Client: What is the target, and where does the binder sit?

Consultant: It is a Streptomyces protein of the polyketide cyclase/dehydrase and lipid transport family, possibly a single domain. The site spans strands and neighbouring loops and helices, mixing acidic, polar and aromatic side chains with several arginines. All structures and changes in binding here are computed, not measured.

Client: The target sequence is: MSADDEPLYAAEFAPVEGGRVTIRTRDYGTVVLDEPDWCNGRHMQGGFREDIQHQSADVDMTFNVGQATGPATLLSSYLQLRPFSPTRPDLLMSVEFSDQDVALDPAGLDALAAALVEHACVVRHAARRLAVLRETGR

The starting nanobody, numbered sequentially along its chain, is: QVQLVESGGGLVQPGGSLRLSCVDSRSFFSLHLMNWYRQAPGKERELVAALYISGKTDYADSVKGRFTISRDNAKNTVYLQMRDLKPEDTAVYYCNLYRYGREGDNPWGQGTQVTVSS

Co-folded model of the target and the binder:
């Protein structure tokens, strides 16, 4: 049995101790990081350094569309930090919706909020117009 | 919710090849670690291939050099190309995405049966 025949990444998450997490990697040995207060504490061991990340709990926007399987998730968001990413090491908010996913900074989140507020107004106006149309038969 | 559908299994003779597919109409494969697992009768499910967010891949020793995991982001599809199949590869194969901190969002699918026999 060769010393190079290590198993795939471990199923158990790396433990968080004293505000730090210690993560084994395949390509960089053991990496010790500060554990942010917002992190959910779940860190895979045995992967690559580049793939180390901190992730918050999800915040889901759901809407009950009357389906037997329950409400639909319209948008899901969470903080994500990949400190060793060669392209995106910044703390960002990952937002998943429809068939898209984006990573947003604070300005991007402000833009998303503005779009959501504007469309809420559109839906409100549509509800009022629909009520009038139904009542007048027009 | 993520709904993964595996396909491409079948009956094949030793030394043969199969390509398994994993498709999800709502998947965000580029944000997640994508895995293939297998479970033989009477055995525990085992991880056989991993495709990391970075694009790096890794394999169980029993399949290294014979199996290749890949993805096509335009089709939201992850593949497992299996070559030089052996009777010990007989199992139900499952794909799953690994989303940190959200284990309950990734239910197992039905899987796809691979049977290698002469």

Mutations are always in the binder, and the template is the best design so far. Does the first step, I53->S + K56->Y + R102->Y, hurt or help predicted binding?

Consultant: It hurts. No reliable pose emerges. In CDR2, I53's backbone hydrogen-bonded to target D51 and K56 paired with target E50, while CDR3's R102 paired with target D58. Removing two positive charges from acidic partners is a plausible cause.

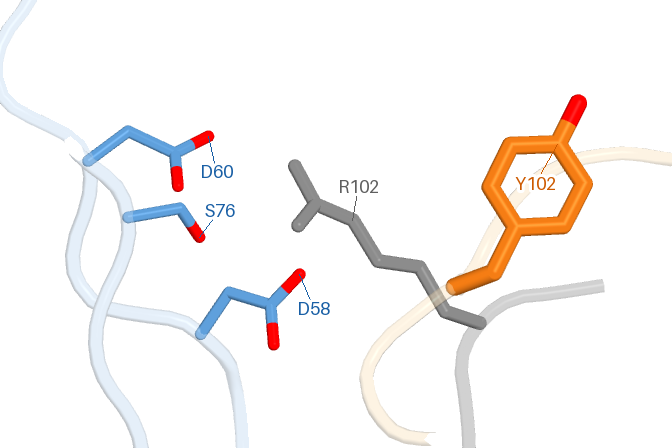
R102->Y near target D58, D60 and S76, with the old side chain gray, the new one orange and target residues blue. In every panel, a dashed line is a polar contact in that particular model; only those that persist from model to model count as bonds in the text.

Client: Would F28->K + S54->N be a step backward?

Consultant: No, the prediction is more like standing still. In CDR1, K28 adds a salt bridge to target E96, which phenylalanine only leaned against. But N54 loses serine's hydrogen bonds to target D51, and the binder's K56 loses its salt bridge. Gain and loss may cancel.

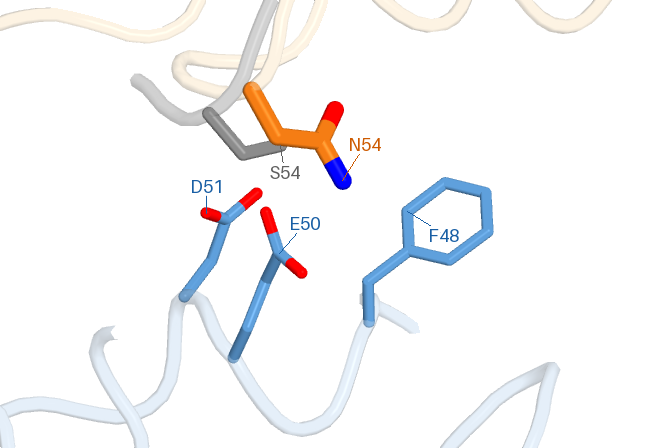
S54->N beside target F48, E50 and D51.

Client: Does L33->R + S54->D + G101->M leave binding intact?

Consultant: No, it impairs predicted binding, leaving no dependable pose. L33 rested on target Y9, and G101 grazed target N40 and R42. D54 would bring negative charge beside target E50 and D51, though either bulky replacement could also be responsible.

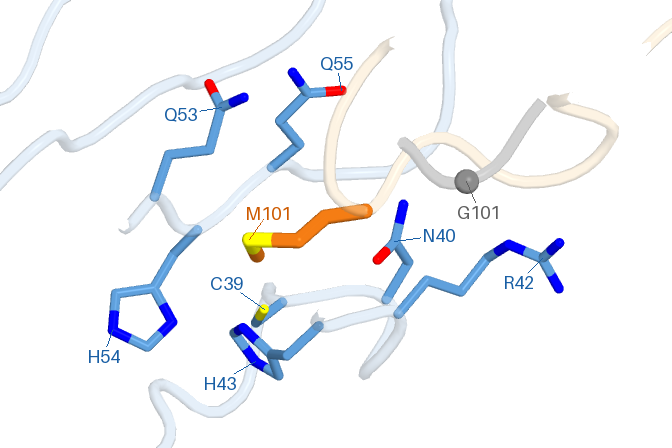
G101->M near target N40, R42 and Q53.

Client: Does R26->Y + Y52->F show enhanced affinity over the template?

Consultant: No, predicted affinity is comparable. Binder position 26 goes from no stable contact to brushing target E96. F52 still lies against target M44, G47, F48 and D51, although several binder contacts with target Y9 vanish. Those contacts and the tyrosine hydroxyl appear dispensable.

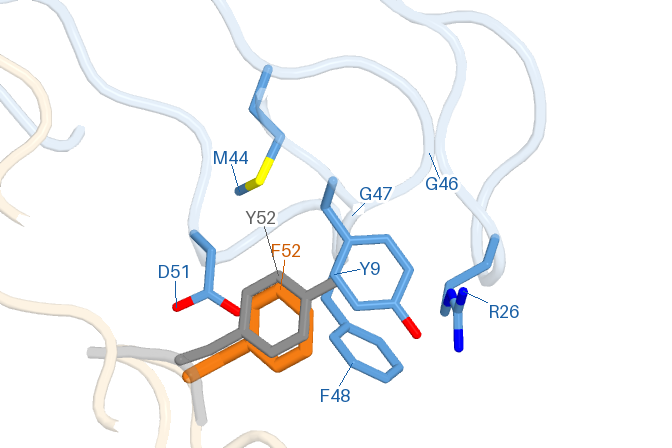
Y52->F among target Y9, M44, G47, F48 and D51.

Client: Is Y52->E + Y59->K an improvement?

Consultant: No, it is a predicted setback, with no credible pose. The binder's Y59 only skimmed target L8, so suspicion falls on E52, which trades a well-packed ring for negative charge near target D51.

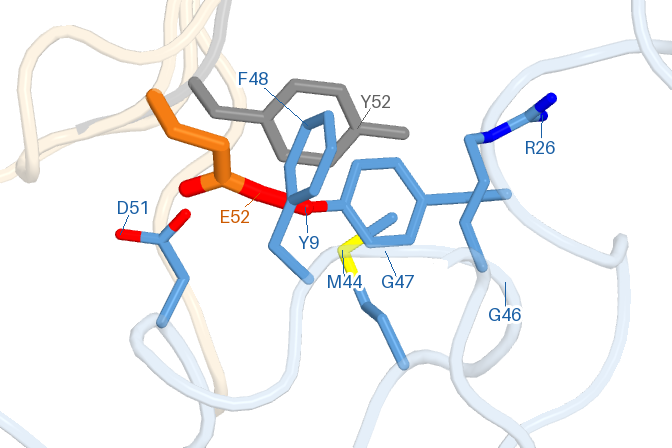
Y52->E near target G47, F48 and D51.

Client: Does R99->P + G101->A hurt or help?

Consultant: Neither, in the prediction. R99's salt bridge to target E96 goes and the pose shifts. P99 instead nestles against target F13, R42 and M44, and both new residues make backbone hydrogen bonds to that arginine, perhaps compensating.

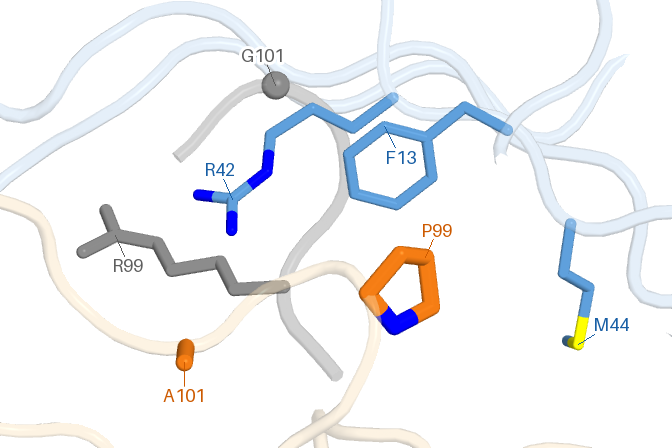
R99->P + G101->A near target F13, R42 and M44, with the old binder overlaid on the new pose.

Client: Would L31->N + E103->D be a step backward?

Consultant: No, it is a large predicted step forward, and becomes the template. In CDR1, leucine pressed against target E96 and D101, whereas N31 hydrogen-bonds to target Q53, Q55 and Q80. D103 keeps glutamate's salt bridge to target R42. An amide suits such polar surroundings, making N31 the likelier contributor, though the mutations came together.

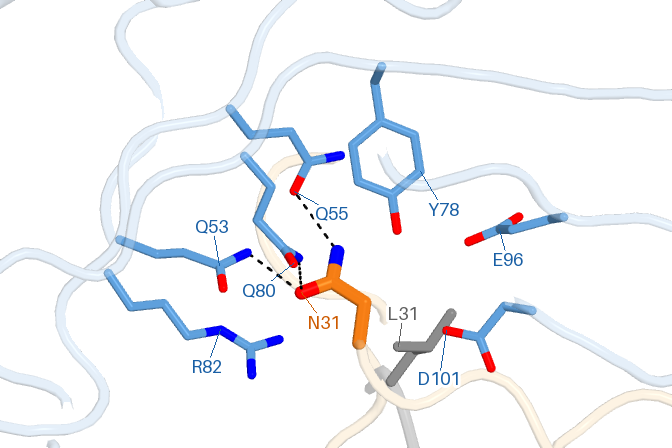
L31->N among target Q53, Q55, Q80, E96 and D101.

Client: Does F29->W + S30->G leave binding intact?

Consultant: Yes, predicted binding is essentially untouched. W29 gives up most of phenylalanine's packing along target E96 and D99 to D101. G30 swaps serine's hydrogen bonds to target D101 for a backbone bond to target R82. This stretch of CDR1 seems adaptable.

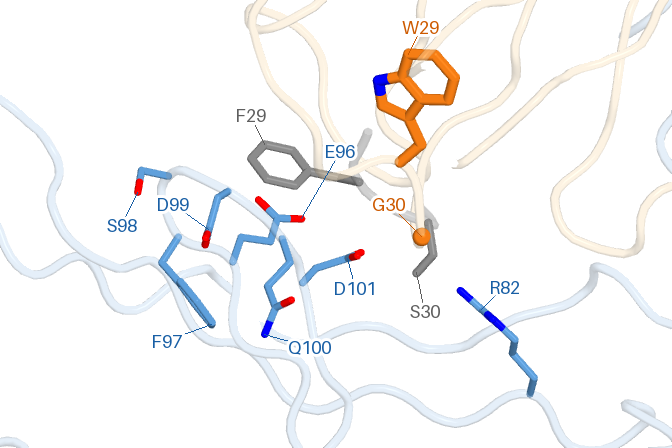
F29->W + S30->G near target R82, E96 and D101.

Client: Does F28->L + I53->V + D58->A show enhanced affinity?

Consultant: Yes, predicted affinity is enhanced, and all three carry forward. L28 loses an already marginal contact. V53 keeps the backbone bond to target D51 and adds packing against target R82. A58 still touches target R26 but forfeits aspartate's salt bridge, while the binder's framework K64 gains a hydrogen bond to target D4's backbone. No single mutation can take the credit.

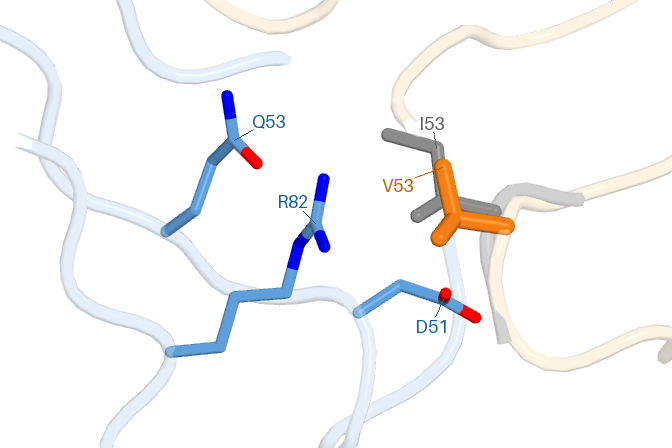
I53->V beside target D51, Q53 and R82.

Client: Is N31->Y + Y52->V an improvement?

Consultant: No, it is a large predicted step backward, and the pose moves. In this template N31 hydrogen-bonds to target Q80, R82, S94 and D101; Y31 holds no lasting contact. V52 loses the ring's hold on target G46, G47 and F48. Two anchors are probably disrupted at once.

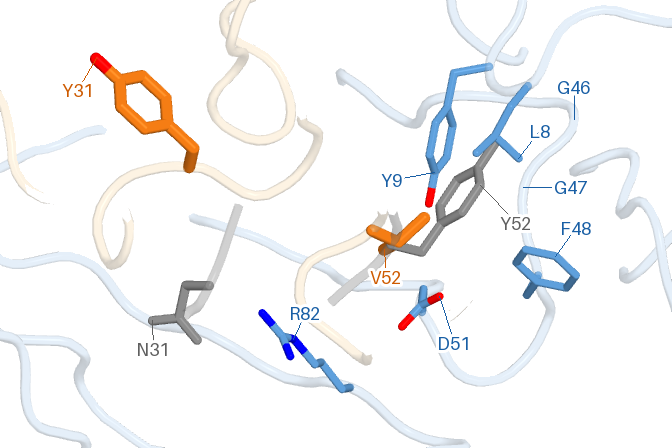
N31->Y + Y52->V near target G47, F48, D51 and R82.

Client: Does L28->F + S30->A + A58->Y hurt or help?

Consultant: It hurts predicted binding. Contacts at binder positions 28 and 30 scarcely change. Y58 meets target R26 as alanine did, but the framework's L47 and K64 lose target L8 and D4. The larger ring may displace that edge of the interface.

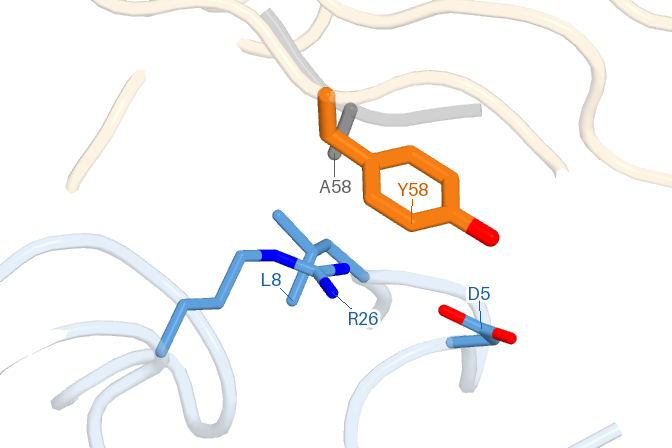
A58->Y near target D5, L8 and R26.

Client: Would T57->E + Y98->I be a step backward?

Consultant: No, predicted binding holds level. Either residue at binder position 57 only brushes target F48. In CDR3, I98 loses tyrosine's contact with target F13 but keeps target M44, so an aliphatic side chain may suffice there.

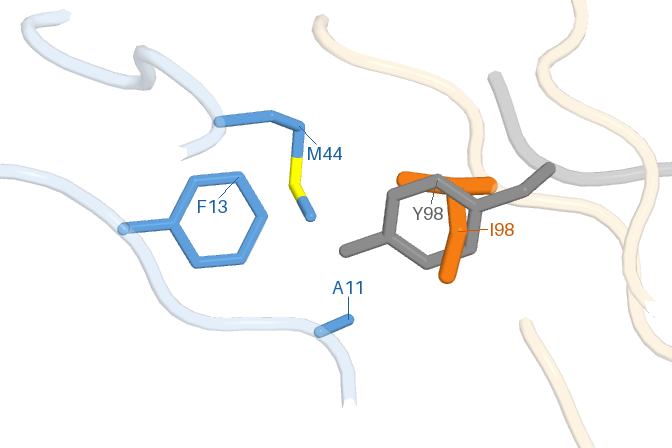
Y98->I beside target F13 and M44.

Client: Does L28->F + N31->L leave binding intact?

Consultant: No, predicted binding suffers. Binder position 28 stays disengaged, while L31 merely rests against target D101. Leucine resembles asparagine in size but cannot hydrogen-bond through its side chain, which likely explains the loss.

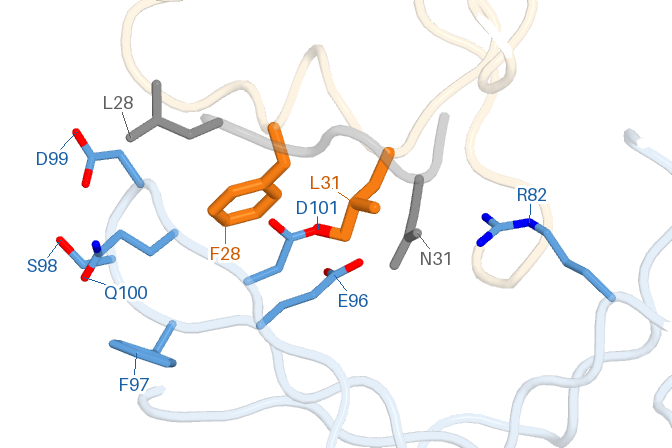
L28->F + N31->L near target R82, E96 and D101.

Client: Does L28->F + V53->I show enhanced affinity?

Consultant: No, the modelled affinity is comparable. F28 now reaches target E96 and Q100, while I53 keeps the backbone bond to target D51 but loses target R82. Since F28 is tolerated here, its companions become likelier culprits in the earlier losses.

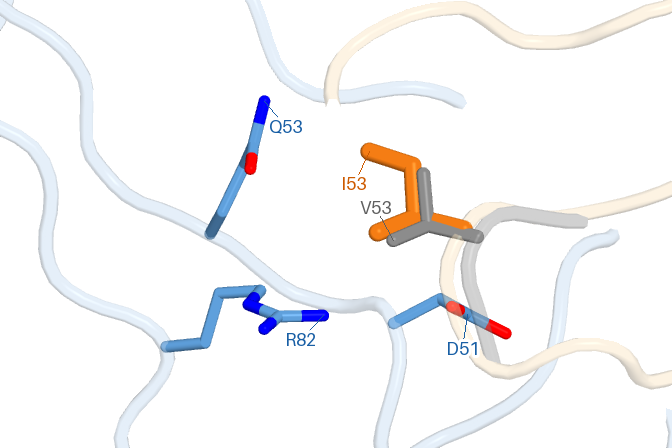
V53->I beside target D51, Q53 and R82.

Client: Is N31->Y + V53->N + A58->I an improvement?

Consultant: No, it is predicted to be worse. Y31 touches target D101 and makes a backbone bond to target R82, but asparagine's network is gone. N53 adds a hydrogen bond to that arginine, and I58 spreads onto target L8 and F48, while the binder's K64 loses target D4. The additions apparently cannot offset the losses.

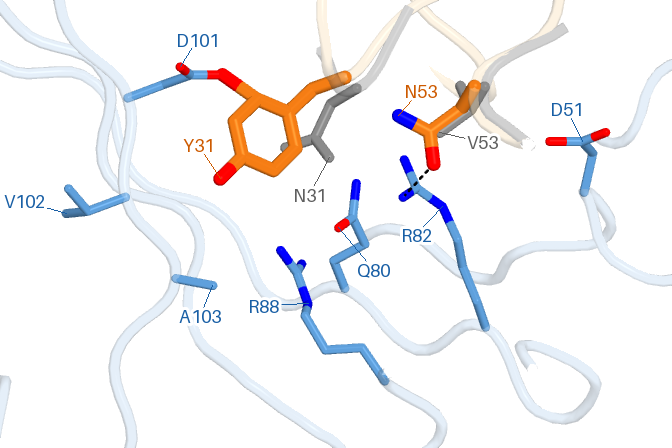
N31->Y + V53->N near target D51, Q80, R82 and D101.

Client: Does F29->I + Y100->F hurt or help?

Consultant: It helps predicted binding, and both are kept. I29 withdraws from target E96, Q100 and D101, while the binder's L28 moves onto two of them, E96 and D101. In CDR3, F100 retains target M44 and Q53, adding packing with target F13 and a backbone bond to target N40. A ring without a hydroxyl may suit this greasy patch better, though neither mutation appears alone.

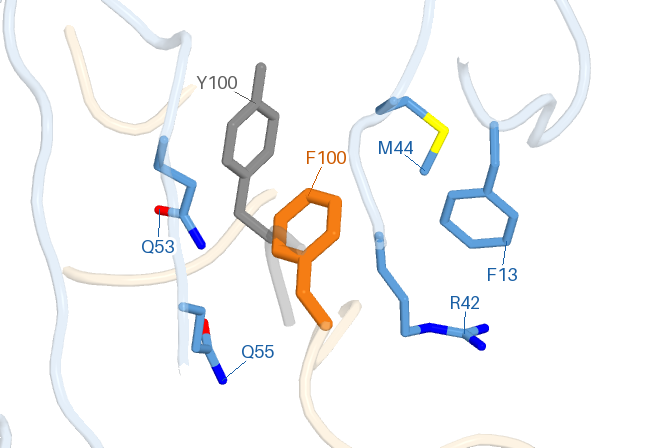
Y100->F near target F13, M44 and Q53, with the old binder overlaid on the new pose.

Client: Which design is best overall?

Consultant: That one, carrying F28->L + F29->I + L31->N + I53->V + D58->A + Y100->F + E103->D. Its predicted binding is far better than at the start, with moderate confidence in the interface.

Its sequence is: QVQLVESGGGLVQPGGSLRLSCVDSRSLISNHLMNWYRQAPGKERELVAALYVSGKTAYADSVKGRFTISRDNAKNTVYLQMRDLKPEDTAVYYCNLYRFGRDGDNPWGQGTQVTVSS

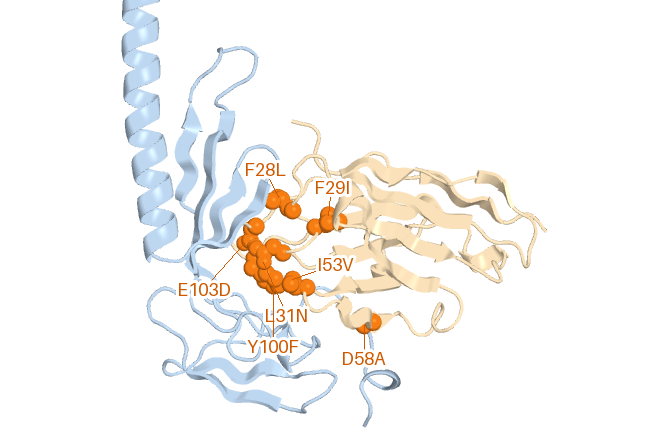
The final complex, with the target pale blue, the binder pale orange and side chains that differ from the start as orange spheres.

Client: What does this target want from a binder?

Consultant: In CDR1, the predictions favor asparagine at 31, hydrogen-bonding to target Y78, Q80, R82, S94 and D101. In CDR2, they favor an aromatic ring at 52 against target G47 and F48, valine or isoleucine at 53 with its backbone bonded to target D51, serine at 54 for the same aspartate, lysine at 56 for target E50, and a small residue at 58.

In CDR3, the favored design has hydrophobic side chains at 98 and 100 over target F13 and M44, arginines at 99 and 102 facing target E96, D58 and D60, and aspartate at 103 for target R42.

The predictions, all drawn from combined mutations, argue against leucine or tyrosine at binder position 31, losing the ring at 52, acids at 52 or 54, bulk at 58, and removing the positive charges at 56 and 102 together.